# Mutating a minibinder against the PDZ domain of a Rickettsia DegP-like protease

The starting design was a helical, 94-residue minibinder that laid its third helix against the PDZ domain of the probable periplasmic serine endoprotease DegP-like from Rickettsia conorii. Every structure and outcome here reflects a computed prediction, and none was measured in a laboratory.

Target: LKKDGKVSRGRLGVTIQDLTEDISEGLGLKNTRGVLVAKVQEDGPGDKAGIKTGDIIIEFADIPVKNTKKLRVIIADAPIDQEVKVKILRDK

Starting design: SEEEEVERKPERIARETIAAFRAAKREGRLPEPSEFDELFERFGMPPNSQHGIAYASFLGARRRAVRAGDEAKLREAVEKFRRDYRAVAEEERQ

Predicted structure:
């Protein structure tokens, strides 16, 4: 997912949580690297970009995302007006 | 009756999961994951929802507990699922 509204660059409008071994196992993932999207604010930047509850964010602005702490730092440093690329894993 | 069925699904899943584990244990074997697949189909894994996340967490915890033959971990998984599912329903009410 490359797109998003310019309004949204500094914040995604999503609630995030770390992947646990249980969630990774239940979803059939090989490891726990990534950040789970727990909620998406309706009409927020993440919603407009097509992010959905249950997505796993693995890269943001070309930076690998291994946990929520890393993602929050990356988002806080991101320029508000710039389009950033978000890579996700979604069911197959 | 739809609201009543939603409230009873996690409890039924919990009870049937423990019963299946105990039945296998009485037979001197570990339960196969497939013995729970019918529950998967009936309850489903709702896409794009917090209920689905709670269920995925339960599936993973259950699979790991069953592989380990660990009833205590299985009970923990069941109790956590009940709490998570209820918490999602309560949040949606607000």
């Amino acid at each position: 997912l490359k797109k998003d509204g310019k309004v949204s660059r500094g914040r995604l409008g999503v609630t995030i949580q770390d992947l646990t071994e249980d969630i990774s196992e239940g979803l059939g993932l090989k490891n726990t690297r990534g950040v789970l999207v727990a909620k998406v604010q309706e009409d927020g930047p993440g919603d407009k970009a097509g992010i959905k509850t249950g997505d796993i964010i693995i890269e943001f602005a070309d930076i690998p995302v291994k946990n929520t702490k890393k993602l929050r730092v990356i988002i806080a440093d991101a320029p508000i007006d710039q389009e950033v690329k978000v890579k996700i894993l979604r069911d197959k | 009756s739809e609201e009543e069925e939603v409230e009873r699904k996690p409890e039924r899943i919990a009870r049937e999961t423990i019963a299946a584990f105990r039945a296998a244990k009485r037979e001197g074997r570990l339960p196969e994951p497939s013995e729970f697949d019918e529950l998967f189909e009936r309850f489903g894994m709702p896409p794009n929802s917090q209920h689905g996340i709670a269920y995925a967490s339960f599936l993973g915890a259950r699979r790991r507990a069953v592989r380990a033959g660990d009833e205590a971990k299985l009970r923990e998984a069941v109790e956590k699922f009940r709490r998570d599912y209820r918490a999602v329903a309560e949040e949606e009410r607000q």

On helix 3, binder I53 rested on target strand residues L36, A38 and G54, and binder A56 met target L27. Binder R63, R64 and R67 faced an acidic target helix bearing E21, D22 and E25. Binder Q50 and E91 reached target K39, and binder N48 touched target K52. All mutations were made in the binder, each variant starting from the parent, the best design so far.

Variant 1. F40L, G60Y and E91A changed a helix 2 residue without steady target contact, a helix 3 glycine grazing target D22, E25 and G26, and the helix 4 glutamate paired with target K39. When they were modeled, the complex was greatly destabilized. No reliable pose emerged, perhaps because tyrosine crowded the target helix or the salt bridge was removed.

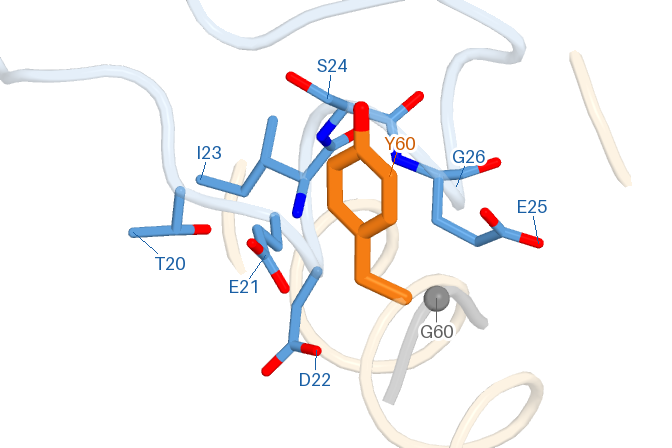
G60Y overlaid on the parent's pose, with the old residue gray, the new one orange and target T20 through G26 blue. Only one of the repeated predictions is pictured each time, with dashes for its possible hydrogen bonds; the description keeps to bonds found in a majority of the models.

Variant 2. F40Y in helix 2 and M45Q in a loop added polarity at positions with no lasting target contact. The predicted call was that binding stayed about flat, and the parent was retained. Neither new side chain engaged the target, and binder N48 lost its contact with target K52.

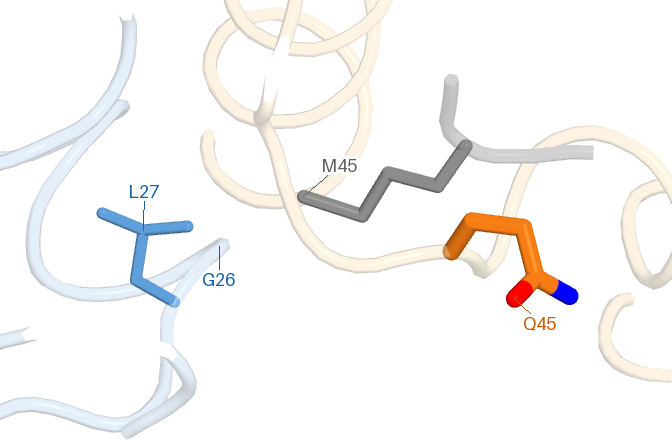
M45Q with target G26 and L27.

Variant 3. A61E and R64K altered helix 3, where the alanine lay against target D22 and the arginine formed salt bridges with target E21 and D22. Predicted binding deteriorated sharply. The binder could not be placed with confidence. Glutamate may have been repelled by the acidic patch, and lysine may have bridged it less well than arginine.

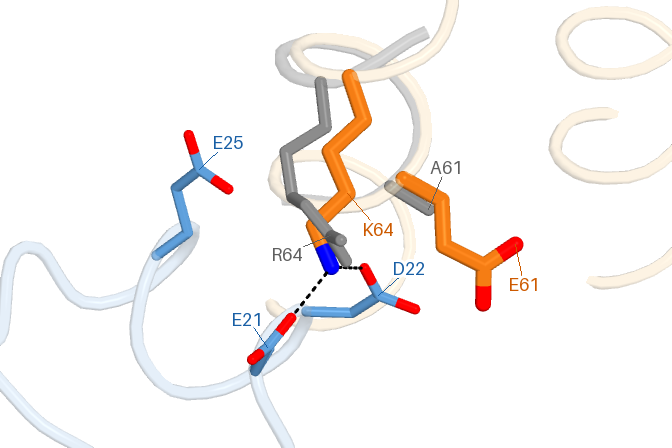
R64K and A61E with target E21, D22 and E25.

Variant 4. F40Y and V88A changed residues in helices 2 and 4, neither in steady contact with the target. The variant gained predicted affinity and became the parent. Both positions stayed off the interface, but binder Q50 traded packing against target K39 for a hydrogen bond to the backbone of target A38. The benefit was probably indirect, and neither mutation was tested alone.

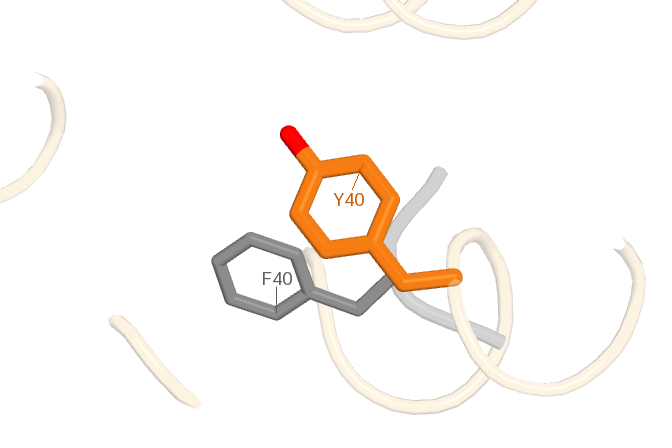
F40Y, with no target residue near enough to draw.

Variant 5. I53F and R64M replaced two helix 3 residues: the isoleucine resting on target L36 and G54, and the arginine pairing with target D22 and lying against E25. The modeled complex was strongly destabilized, with no dependable pose. Phenylalanine may have fitted the strands poorly, and neutral methionine could not supply a salt bridge.

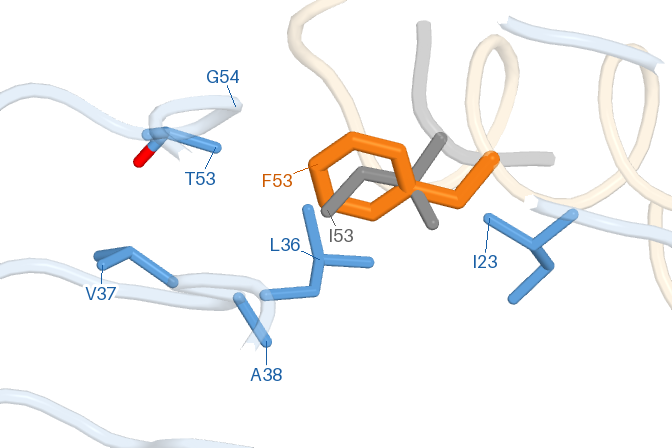
I53F with target I23, L36, V37, A38, T53 and G54.

Variant 6. G60K and A89L enlarged the glycine skimming target D22, E25 and G26 and a helix 4 alanine outside the interface. The computed call put binding far down. No convincing pose was found. Lysine's charge suited the acidic surroundings, so lack of room was a plausible cause, though the leucine could have contributed.

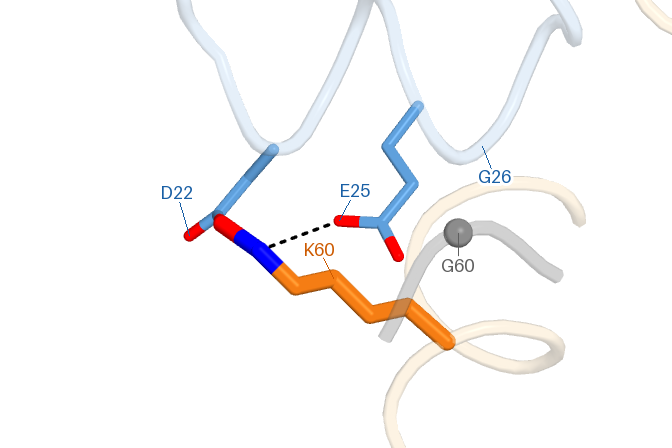
G60K with target D22, E25 and G26.

Variant 7. N48D, S49D and R67K changed a loop asparagine touching target K52, a neighboring serine brushing target T53, and a helix 3 arginine paired with target E25. Expected binding deteriorated severely, leaving the pose uncertain. The adjacent aspartates may have disturbed the loop, or lysine may have held target E25 less well.

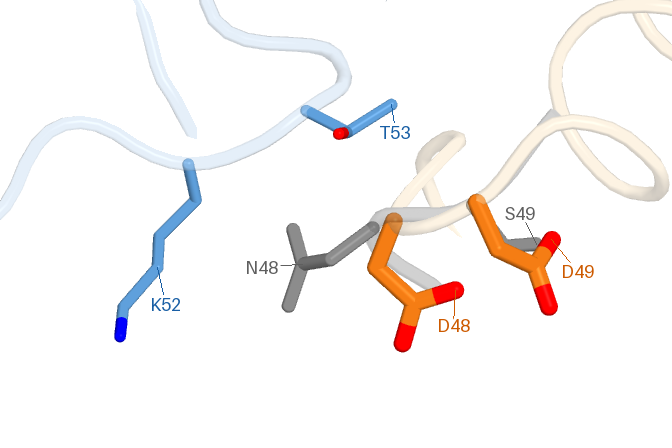
N48D and S49D with target K52 and T53.

Variant 8. R63V replaced a helix 3 arginine that lay against target E25 and hydrogen-bonded to its backbone. The variant lost predicted affinity. Valine kept the packing but had no side-chain donor for the hydrogen bond, which likely explained the decline.

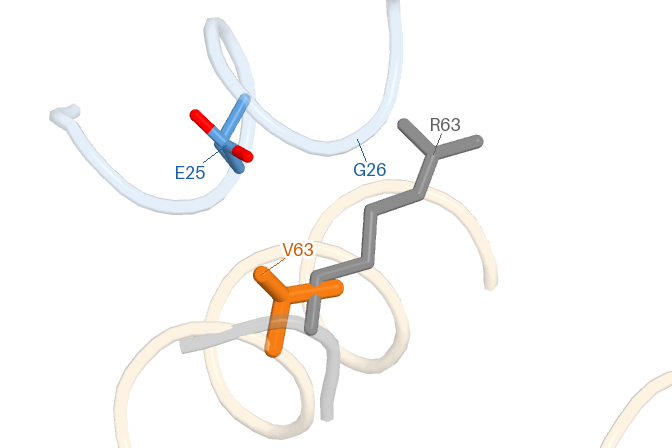
R63V with target E25 and G26.

Variant 9. S49K put a long, positive side chain in place of the loop serine that lightly touched target T53. Once it was modeled, the complex was greatly destabilized. The lysine found no steady partner, and contacts from binder N48, Q50 and I53 to target K52, A38 and G54, respectively, disappeared. The loop probably could not accommodate lysine without unseating the start of helix 3.

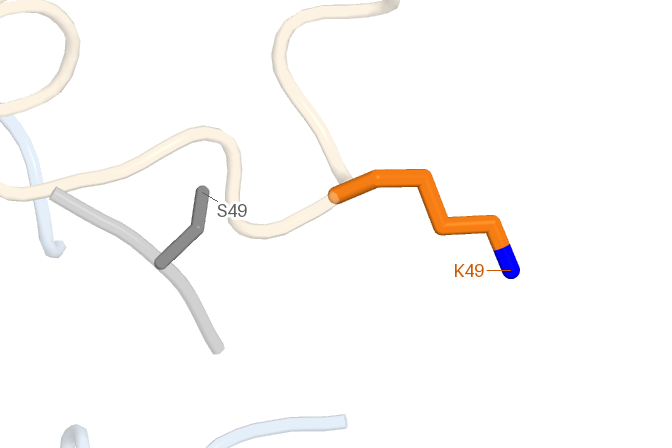
S49K, with the parent overlaid on the new pose and no target residue near enough to draw.

Variant 10. N48Y and S57Y replaced the loop asparagine against target K52 and a helix 3 serine grazing target D22 and I23. The prediction was that binding went down. Yet binder Y48 touched target K52 and R90, binder Y57 hydrogen-bonded to target D22, and binder Y57 and R64 both packed against that aspartate. These added contacts did not explain the loss.

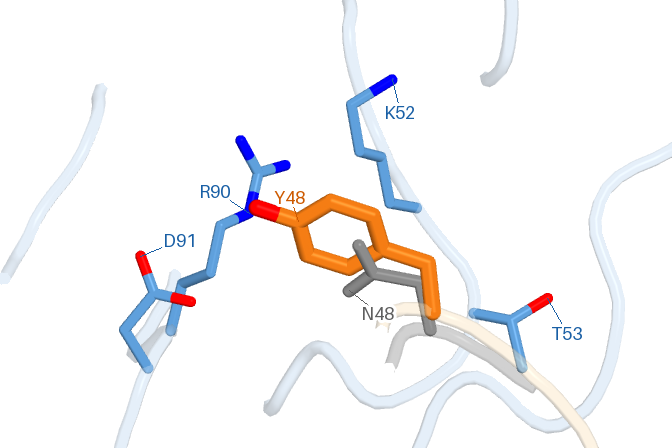
N48Y with target K52, T53, R90 and D91.

Variant 11. A56N, A61K and R63Y changed helix 3 residues that respectively rested on target L27, brushed target D22 and bonded to the backbone of target E25. Modeled binding deteriorated steeply, and no trustworthy pose remained. Placing polar asparagine against leucine may have compounded the loss of the arginine.

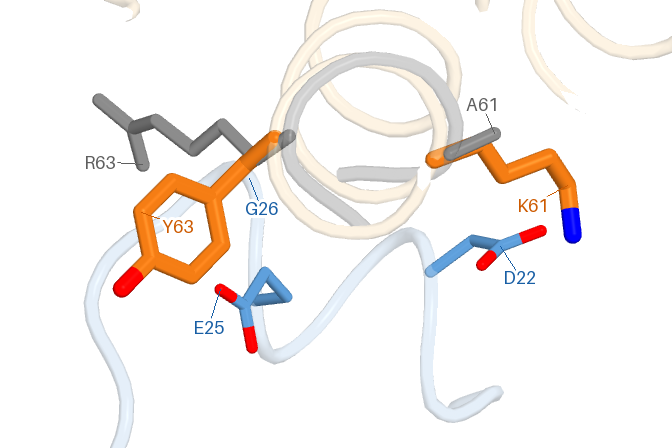
R63Y and A61K overlaid on the parent's pose, with target D22, E25 and G26.

Variant 12. I18L, G44N and V78A fell in helix 1, a loop and helix 4, all at positions lacking steady target contact. The variant gained computed affinity, and all three were carried forward. None of the new residues engaged the target, so contacts did not account for the gain. A subtle adjustment of the binder's fold was one possibility.

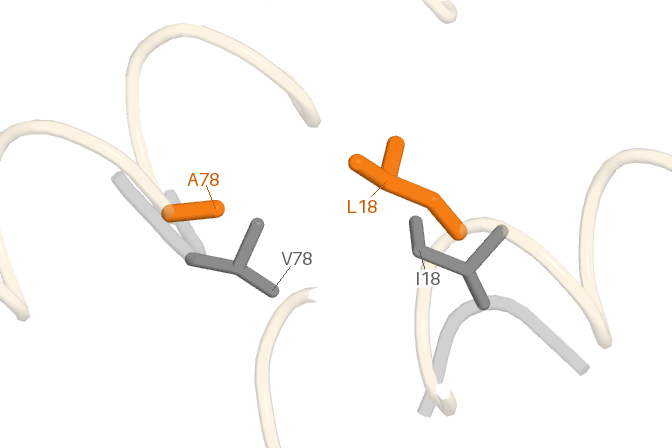
I18L and V78A, with no target residue within drawing range.

Variant 13. S49H and E91Q changed the loop serine beside target T53 and the helix 4 glutamate that formed a salt bridge with target K39. When the pair was modeled, the complex was heavily destabilized and had no reliable pose. Histidine may have strained the loop, while glutamine lacked the charge to pair with lysine.

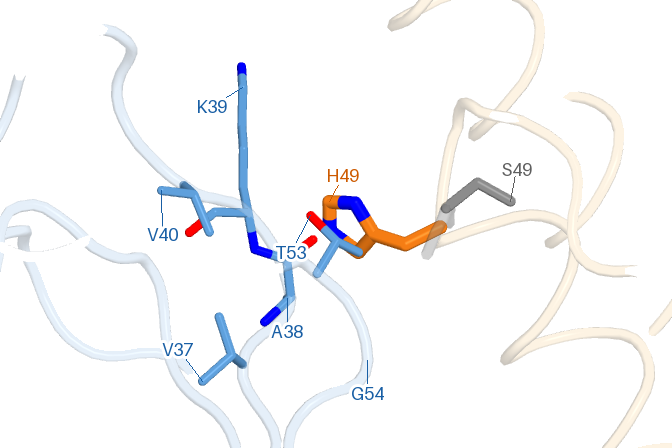
S49H overlaid on the parent's pose, with target V37 through V40, T53 and G54.

Variant 14. G60I placed a branched side chain where the helix 3 glycine skimmed target D22, E25 and G26. The predicted call had binding far down, with no credible placement of the binder. As a lone mutation, it suggested that the two helices approached too closely for a bulky side chain, consistent with the earlier tyrosine and lysine variants.

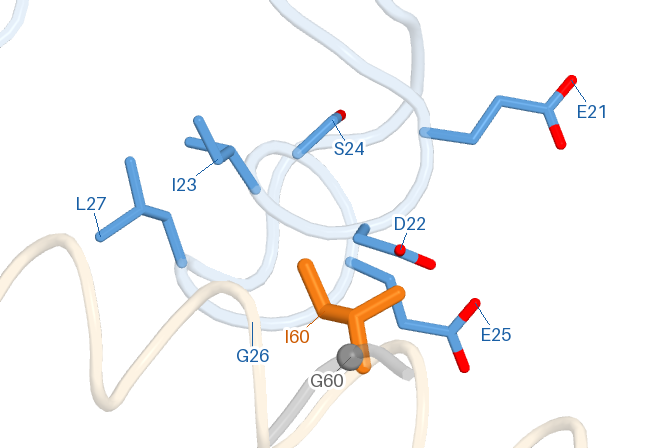
G60I overlaid on the parent's pose, with target E21 through L27.

Variant 15. A20F in helix 1 and H51Y in helix 3 replaced residues with no persistent target contact. Predicted binding improved, and this became the parent. Neither ring engaged the target, and binder A61 stopped packing against target D22. The contacts left the gain unexplained, although the rings might have firmed up the binder itself.

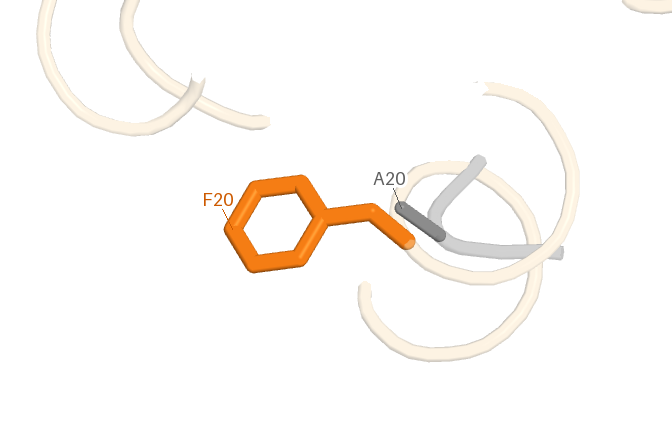
A20F, with no target residue close enough to show.

Variant 16. R62M removed the charge from a helix 3 position that had no steady target partner. The variant gained expected affinity and was kept. Methionine also stayed off the interface, but binder P33, P47 and R64 picked up packing against target G26, K92 and E21, respectively, while binder N48 left target K52. A small shift in how the binder sat may have been responsible.

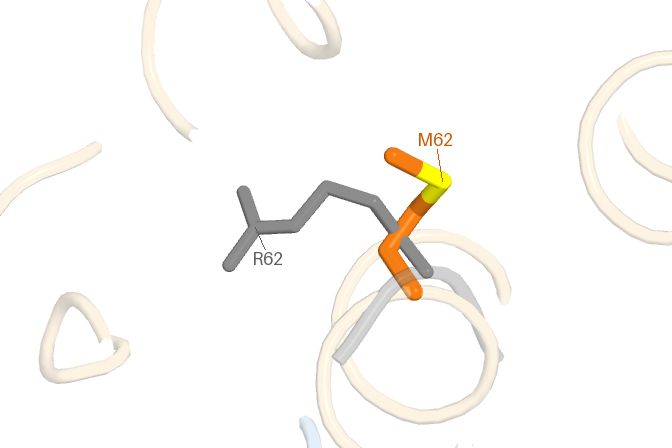
R62M, with no target residue near enough to appear.

Variant 16 was the best design overall, with a confidently modeled interface and far better predicted binding than the start. It carried I18L, A20F, F40Y, G44N, H51Y, R62M, V78A and V88A.

Final design: SEEEEVERKPERIARETLAFFRAAKREGRLPEPSEFDELYERFNMPPNSQYGIAYASFLGAMRRAVRAGDEAKLREAAEKFRRDYRAAAEEERQ

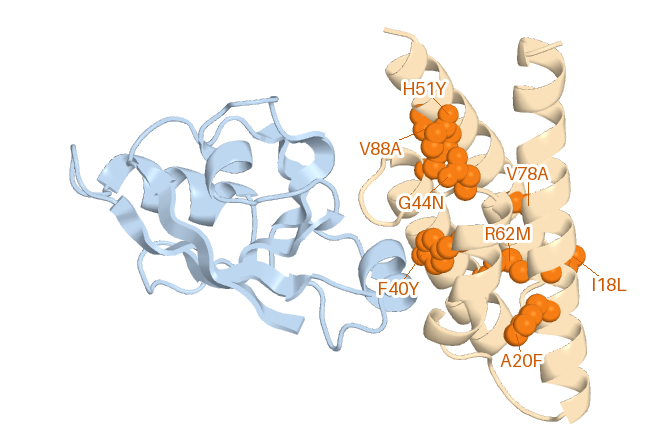
The final complex, with the target pale blue, the binder pale orange and side chains that differ from the start as orange spheres.

Against this target, the predictions favored arginines facing the acidic helix, with binder R63 and R67 pairing with target E25 and binder R64 with target D22. Beside these they favored modest hydrophobic side chains, binder I53 on target L36 and G54 and binder A56 on target L27. At the edges, binder Q50 hydrogen-bonded to the backbone of target A38, the acidic binder residues D37 and E91 paired with target K92 and K39, and binder P33 and P47 added packing. Of these positions, only binder R63 was mutated alone, so the other preferences were less certain.

The predictions disfavored bulk at binder G60, charged or larger replacements for binder S49, and every variant that gave up an interface arginine or binder E91. Extra aromatic contacts were no guarantee of better predicted binding. Every predicted gain came from keeping the contact residues and mutating the scaffold around them.